Minibinder designs against a Nudix hydrolase domain-containing protein from Bacilli

Target sequence: MVTIYANYGESKVKLTWEKDCILPEYERITSVHGFCFHNNKVLLIDHEQRGWDFPGGHIEEGELPEECFKREAWEEGYVKGECTLFGYIIVDHSDNPNWNENSPYPKVGYQPFYRMEINEVHKFDGEYESDKRMFVRVEESAAYHYKWNELYDEILKEAVLIKKLISVILRC

Starting binder: HLSPEELLEEKERLVEKIVRTALSQGSKAEVDRYIAQAKELMSPEEIAERIPKFLRENGLEDKLEEVIDFLAQ

Modelled complex:
Amino acid sequence: MVTIYANYGESKVKLTWEKDCILPEYERITSVHGFCFHNNKVLLIDHEQRGWDFPGGHIEEGELPEECFKREAWEEGYVKGECTLFGYIIVDHSDNPNWNENSPYPKVGYQPFYRMEINEVHKFDGEYESDKRMFVRVEESAAYHYKWNELYDEILKEAVLIKKLISVILRC
Amino acid sequence: HLSPEELLEEKERLVEKIVRTALSQGSKAEVDRYIAQAKELMSPEEIAERIPKFLRENGLEDKLEEVIDFLAQ
């Protein structure tokens, strides 16, 4: 279990990676994230204002978390595939002096992480806001990502291990 | 004929055998046989979900890579 603090001036946000296939309370889930694999490479999306990031975004009204991740992967990267939940980040504001009851975020919230095995890669047609994508070797992700950290090290390692485990089971 | 309860018990037994054989000095041939039996009951994806779950429930969550490496040889 890996825990870090994200600091934004006086704000302290505690982030914990939880390896669990059971989603927490839906009402505390605001955004979804994940990794889309194509063979031995992972998808990155260029968000012009902040740089390269993995697909993800906020859940829309009436949308299930997995539906949200599939939608974001399509809108941002023009890819489709089979998705599986493999964990979540616990976002804890309990020690954040800037959090209050008027916040749009829960005091303790959750960010599910999915892994996708891409089976369709489509050309960009310019309909959505993302202008660029690339597929990089997994070990190159940290060099490209706009704000890599120790938590992402652990999360991506877990996704890669699960992917390898499935491959090994198939081969046996 | 296995009941739903007996089927769940058999799935859990096979996952335990796979993991414990991989983490001990068991044979690769023996583990491959357990995997073949597990595949008759579960998809590869379900087996891949149950192995990490078993590790977590037994305080062995840091052993996942060791299990994978054994199975891959």

Every structure and outcome here reflects a computer model's view of the interface, and none was measured in a lab.

Design 1. The mutations p.Ile47Leu and p.Arg56Asp were made in helix 3 of the starting binder, the first template. Ile47 had touched target Ile169, while Arg56 had leaned on target Lys19 and hydrogen-bonded to its backbone. Against the template, the pair likely lost on binding. Leu47 still met Ile169, but Asp56 gave up Lys19 and sat near target Glu18, where repulsion between the two acids was a plausible cost.

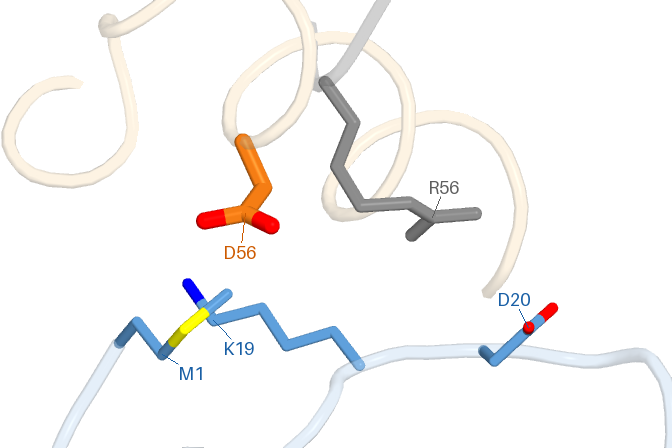
Binder p.Arg56Asp beside target Met1, Lys19 and Asp20, with the old side chain in gray, the new one in orange and target residues in blue. Here and below, any dashes link polar atoms that lie close in one sampled model; only those that persist from model to model count as bonds in the text.

Design 2. The p.Ala48Leu, p.Arg56Glu variant altered an alanine that faced target Leu165 and Ile166, along with the arginine at target Lys19. It was predicted to be a much weaker binder than the template. Leu48 additionally reached target Ile162 and binder Leu71 met target Val168, but Glu56 found no lasting partner. Binder Lys39 and Ile51 also lost their packing against target Ile169 and Leu165, respectively, so the larger leucine may have pushed the helices out of their close fit.

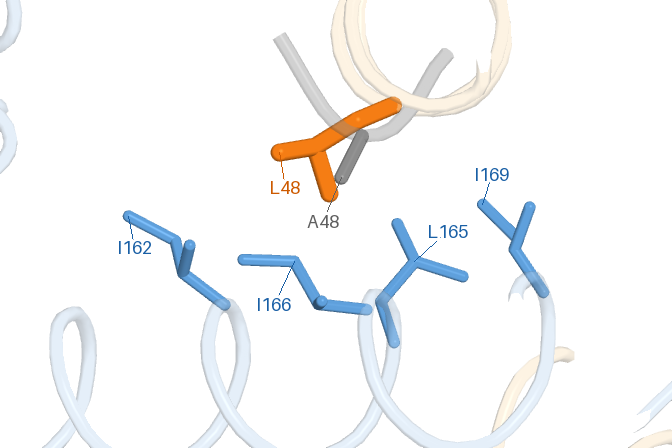
Binder p.Ala48Leu with target Ile162, Leu165, Ile166 and Ile169.

Design 3. Aromatic rings were introduced by p.Ile47Phe and p.Glu65Phe. Ile47 had rested against target Ile169, and Glu65, in helix 4, had touched target Leu161 and formed a salt bridge with target Lys157. For modelled binding, the pair was harmful. The rings kept the same nonpolar partners, but the Lys157 bridge vanished, as did that between binder Asp69 and target Lys164. The added bulk apparently did not repay the lost charge pairing.

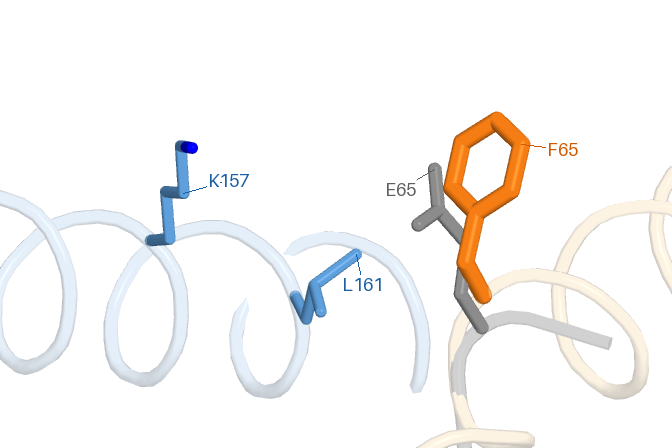
Binder p.Glu65Phe with target Lys157 and Leu161.

Design 4. The mutations p.Arg56Lys and p.Ile68Val changed the arginine at target Lys19 and a helix 4 isoleucine lying across target Leu161, Lys164 and Leu165. Predicted affinity went up, and this design became the template. Lys56 formed a salt bridge with target Glu18, and binder Glu61 gained a backbone hydrogen bond to target Lys19. Val68 kept Lys164 and Leu165 but let go of Leu161. Better polar pairing with the target strand was a reasonable explanation, although neither mutation was tested alone.

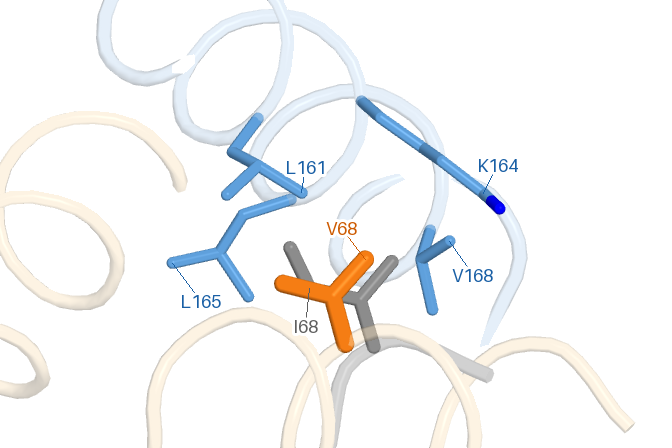
Binder p.Ile68Val with target Leu161, Lys164, Leu165 and Val168.

Design 5. The mutations p.Lys56Glu and p.Glu61Ser replaced the residues bonded to target Glu18 and Lys19, respectively. The computed result read as a probable loss in affinity. Ser61 preserved the backbone hydrogen bond, which needs no particular side chain. Glu56, however, put a negative charge beside Glu18, and turning that attraction into repulsion was the likelier cause.

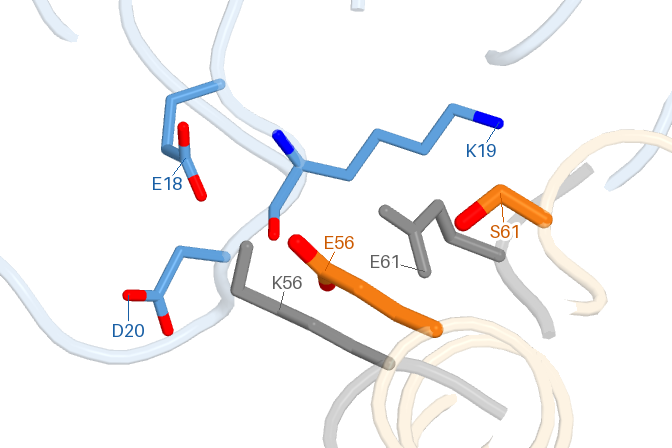
Binder p.Lys56Glu and p.Glu61Ser with target Glu18, Lys19 and Asp20.

Design 6. In helix 4, p.Leu64Tyr replaced a leucine touching target Leu161, and p.Leu71Ile replaced one that only grazed target Leu165 and Val168. The calculations indicated that the pair disfavored complex formation relative to the template. Tyr64 spread over target Glu158, Leu161, Ile162 and Leu165, Ile71 settled against Val168, and binder Val68 regained Leu161. These broader contacts did not explain the loss.

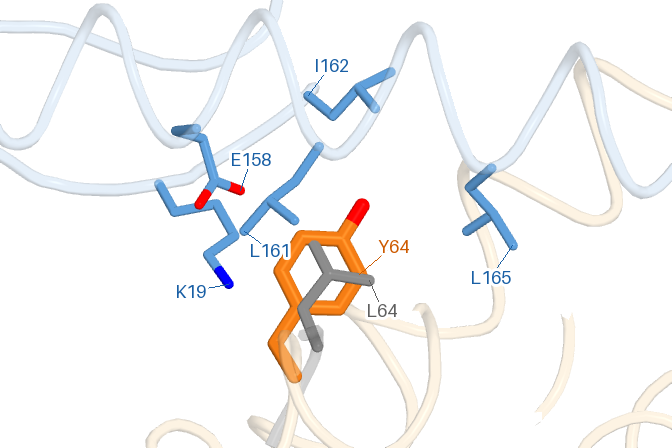
Binder p.Leu64Tyr with target Lys19, Glu158, Leu161, Ile162 and Leu165.

Design 7. The mutations p.Ala48Asn and p.Leu64Arg put polar side chains where alanine had faced target Leu165 and Ile166 and leucine had faced target Leu161. Against the template, they likely lost on binding by a wide margin. Asn48 remained against nonpolar residues, a poor setting for an amide. Arg64 paired with target Glu158 but left Leu161 and approached the positive target Lys19, while binder Lys28 came near target Arg171. The bonds from binder Lys56 and Glu61 to the target strand also broke, which probably outweighed the new salt bridge.

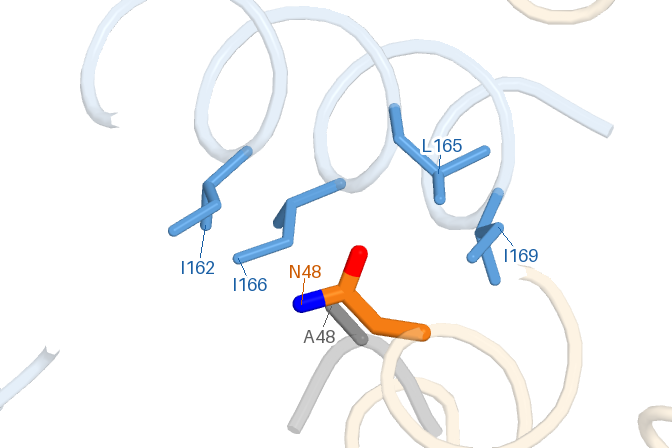
Binder p.Ala48Asn with target Ile162, Leu165, Ile166 and Ile169.

Design 8. The p.Leu64Trp, p.Glu65Tyr variant changed neighbors that both touched target Leu161, with Glu65 also bridging to target Lys157. It came out of the model as the far weaker binder. Trp64 hydrogen-bonded to target Glu158 and covered Leu161, Ile162 and Leu165, while Tyr65 kept only Leu161. The Lys157 bridge and the bond from binder Glu61 to target Lys19 were gone. As in design 6, a large ring at position 64 touched more of the target without the design improving.

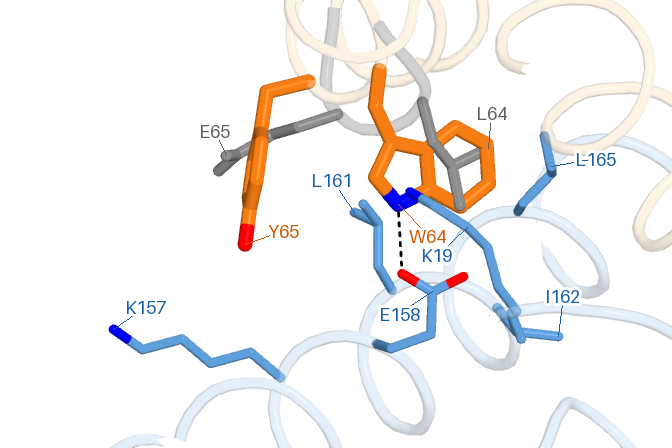
Binder p.Leu64Trp and p.Glu65Tyr with target Lys19, Lys157, Glu158, Leu161, Ile162 and Leu165.

Design 9. Here p.Leu64Tyr, at the contact with target Leu161, was combined with p.Asp69Gln, at the salt bridge to target Lys164. For predicted binding, the combination was very harmful. Tyr64 touched Leu161 and Leu165, the neutral Gln69 had no consistent partner, and binder Glu61 lost its bond to target Lys19. The drop exceeded that of design 6, which also carried Tyr64, suggesting that the charge on Asp69 mattered, though design 6 had its own second mutation.

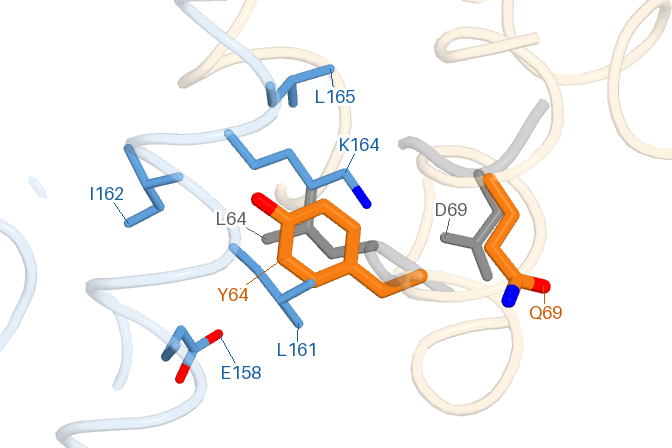
Binder p.Leu64Tyr and p.Asp69Gln with target Glu158, Leu161, Ile162, Lys164 and Leu165.

Design 10. The mutation p.Leu64Val shortened the side chain at target Leu161, while p.Ala72Leu enlarged one that had only brushed target Lys164 and Val168. Predicted affinity went down sharply. Val64 kept Leu161, Leu72 met Val168, and binder Glu45 reached target Ile166. However, binder Ile51, Glu61 and Glu65 lost their links to target Leu165, Lys19 and Lys157, respectively. Such scattered losses suggested that the binder had shifted on the target.

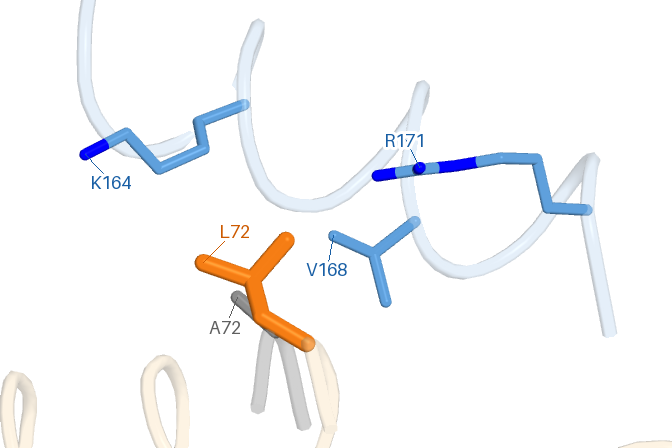
Binder p.Ala72Leu with target Lys164, Val168 and Arg171.

Design 11. The mutations p.Leu64Ile and p.Val68Asp changed the leucine at target Leu161 and the valine against target Lys164 and Leu165. The model pointed to a probable large loss in affinity. Ile64 retained Leu161, but Asp68 lay against Leu165 without pairing with Lys164. Binder Asp69 lost its own bridge to that lysine, and binder Glu61 its bond to target Lys19. Stripping water from a carboxylate to place it against leucine was probably costly.

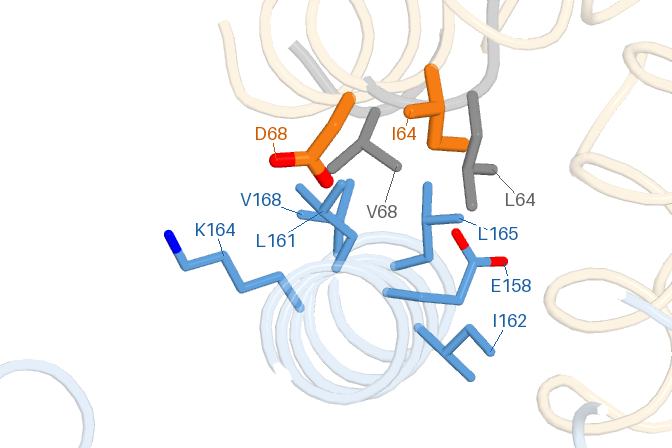
Binder p.Val68Asp and p.Leu64Ile with target Glu158, Leu161, Ile162, Lys164, Leu165 and Val168.

Design 12. In helix 2, p.Asp32Glu lengthened a residue that skimmed target Cys172, and in helix 3, p.Pro44Ala replaced a proline against target Ile169 and Leu170. The calculations indicated that the pair was about neutral toward complex formation, and the template was kept. Glu32 remained marginal and Ala44 held the same partners as proline, so a small nonpolar side chain seemed sufficient there.

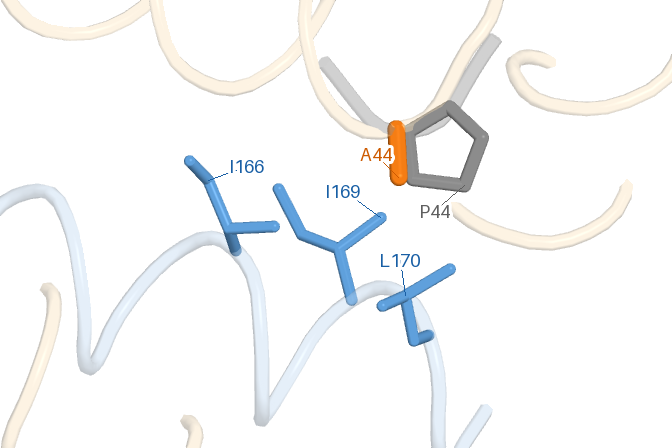
Binder p.Pro44Ala with target Ile166, Ile169 and Leu170.

Design 13. The mutation p.Lys56Glu, at the salt bridge to target Glu18, was paired with p.Ala72Gln, at the faint contact with target Lys164 and Val168. Against the template, this design likely lost heavily on binding. Glu56 again faced the like charge of Glu18. Gln72 lay against Val168, and binder Asp69 lost its bridge to Lys164. The fall was steeper than in design 5, hinting that a larger residue at position 72 added to the cost.

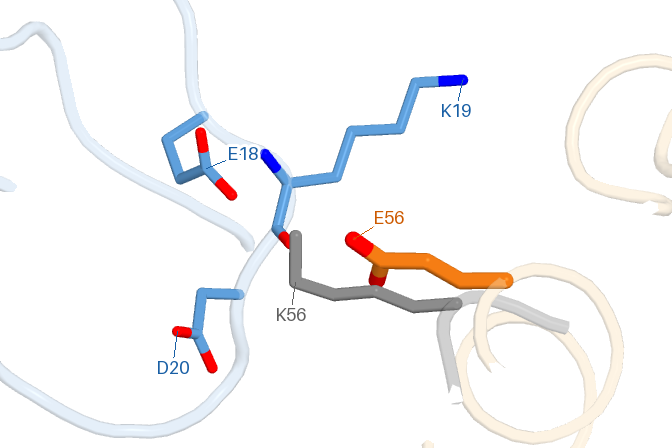
Binder p.Lys56Glu with target Glu18, Lys19 and Asp20.

Design 14. The p.Pro52Met, p.Lys53Gln variant altered helix 3, where Pro52 now hardly reached target Leu165 and Lys53 touched target Cys21. It was predicted to be the stronger binder and became the template. Met52 contacted both Cys21, in a target loop, and Ile162, on the target helix, while Gln53 made no persistent contact. The flexible, nonpolar methionine plausibly filled the space between them, and removing a proline may have steadied the binder helix. The share due to Gln53 could not be separated.

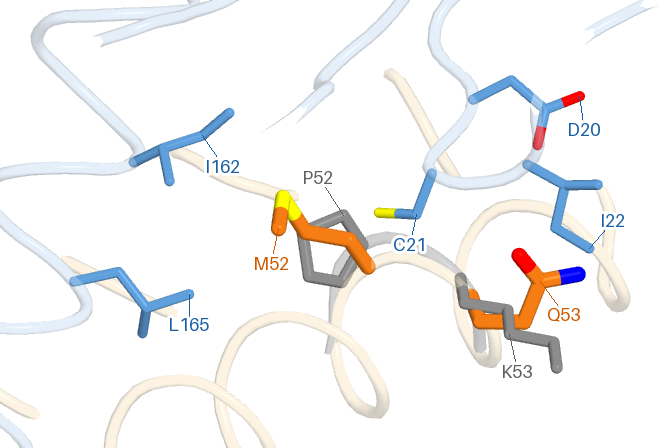
Binder p.Pro52Met and p.Lys53Gln with target Asp20, Cys21, Ile22, Ile162 and Leu165.

Design 15. The mutation p.Glu12Arg reversed a helix 1 charge with no regular target partner, and p.Ile35Val trimmed a helix 2 residue touching target Cys172. For computed binding, the pair was essentially inconsequential, and it was not carried forward. Arg12 stayed out of the interface, Val35 kept Cys172, and binder Ala72 moved against target Val168. The shorter valine apparently sufficed at this edge.

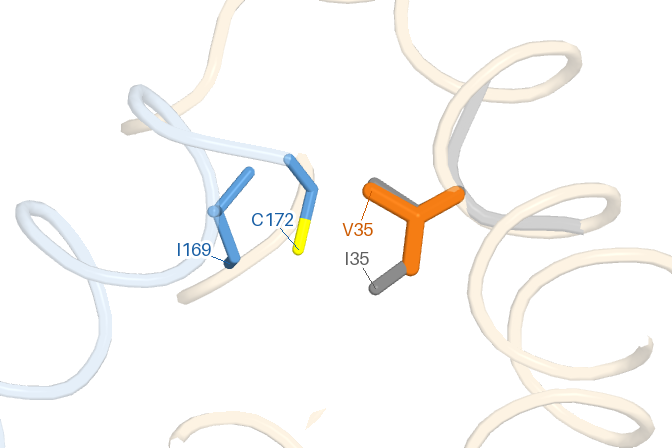
Binder p.Ile35Val with target Ile169 and Cys172.

Design 16. The mutations p.Pro44Ser and p.Lys56Phe replaced the proline at target Ile169 and Leu170 and a lysine that now bridged to target Glu18, hydrogen-bonded to the Lys19 backbone and touched Asp20. Predicted affinity went down. Ser44 kept the proline's partners, but Phe56 retained only Asp20, and binder Glu61 lost its bond to Lys19. A ring with neither charge nor a hydrogen-bond donor probably could not stand in for lysine.

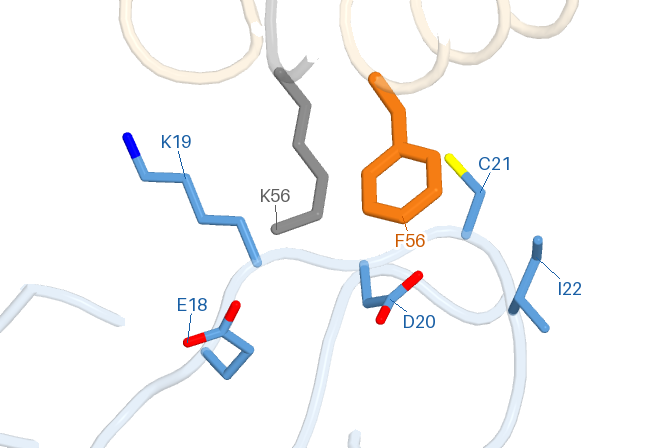
Binder p.Lys56Phe with target Glu18, Lys19, Asp20, Cys21 and Ile22.

Design 17. The mutations p.Ile51Lys and p.Met52Glu placed charges in helix 3, where Ile51 had met target Leu165 and Met52 had met target Cys21 and Ile162. The prediction read as a probable severe loss in affinity. The binder could not be placed on the target with confidence, so no new contacts could be assigned. Charged groups were presumably a poor match for this nonpolar center of the interface.

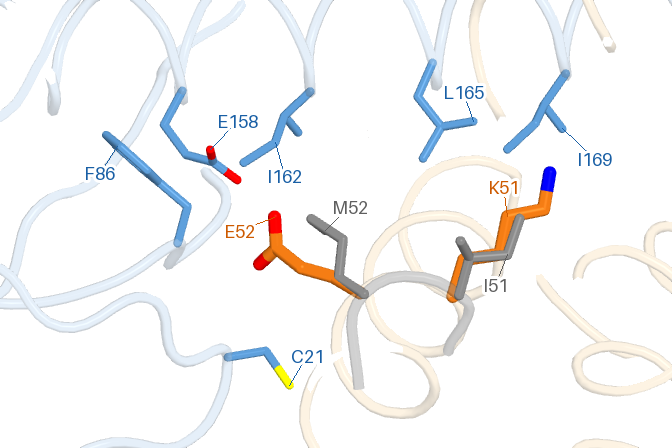
Binder p.Met52Glu and p.Ile51Lys with target Cys21, Phe86, Glu158, Ile162, Leu165 and Ile169.

Design 18. In helix 4, p.Glu61Phe replaced the residue touching and backbone-bonded to target Lys19, and p.Val68Ala shortened one now lying across target Leu161, Lys164 and Leu165. The calculations indicated that the pair disfavored complex formation relative to the template. Phe61 lay along target Lys19, Asp20 and Cys21 without the hydrogen bond, and binder Lys56 gained a salt bridge to Asp20. Ala68 reached only Leu165. The lost bond and thinner packing may both have contributed.

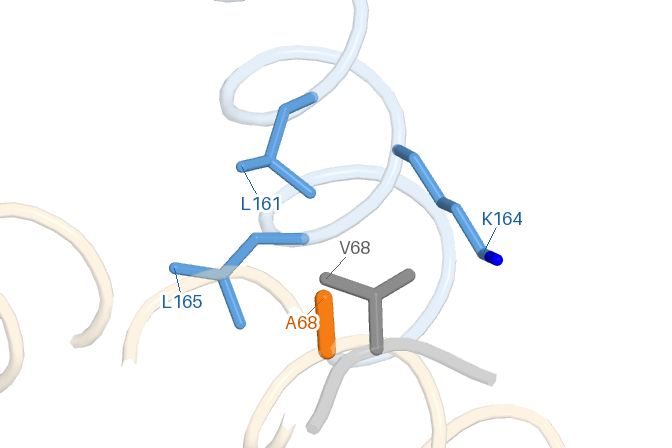
Binder p.Val68Ala with target Leu161, Lys164 and Leu165.

Design 14 was the best overall, with a confidently modelled interface and better predicted binding than the starting binder. It carried p.Pro52Met, p.Lys53Gln, p.Arg56Lys and p.Ile68Val.

Final binder: HLSPEELLEEKERLVEKIVRTALSQGSKAEVDRYIAQAKELMSPEEIAERIMQFLKENGLEDKLEEVVDFLAQ

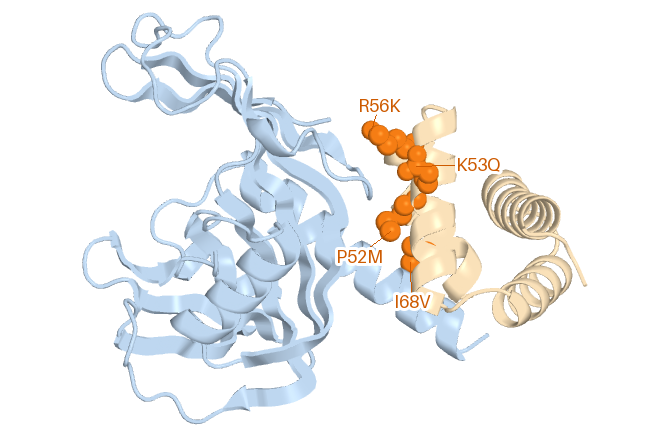
The final complex, with the target in pale blue, the binder in pale orange and side chains that differ from the start as orange spheres.

Because mutations came in pairs, preferences at single positions remained inferences. The predictions favored a close nonpolar fit along the target helix from Leu161 to Leu170. On the binder, that meant a small residue at 44 (proline or alanine), Ala48, aliphatic Ile47, Ile51, Leu64 and Val68, and Met52 reaching target Cys21 and Ile162. At the edge, binder Lys39 hydrogen-bonded to the backbone of target Ile169, Leu170 and Cys172, though it was never varied, and isoleucine or valine served at position 35.

Around that core, the predictions favored complementary charges: binder Lys56 toward target Glu18, and binder Asp69 toward target Lys164. Binder Glu61 and Asp62 held target Lys19 through a backbone hydrogen bond and a salt bridge, respectively. Binder Glu65 still touched target Leu161, although its Lys157 bridge was absent from the final model.

The predictions argued against an acid or phenylalanine at binder position 56, charges at 51, 52 or 68, larger residues at 48 or 72, and aromatic rings at 47, 61 or 65. Every design that replaced Leu64 also fared worse, even when it touched more of the target. The favored binder covered the helix with modestly sized nonpolar side chains and kept the polar links to target Glu18, Lys19 and Lys164 intact.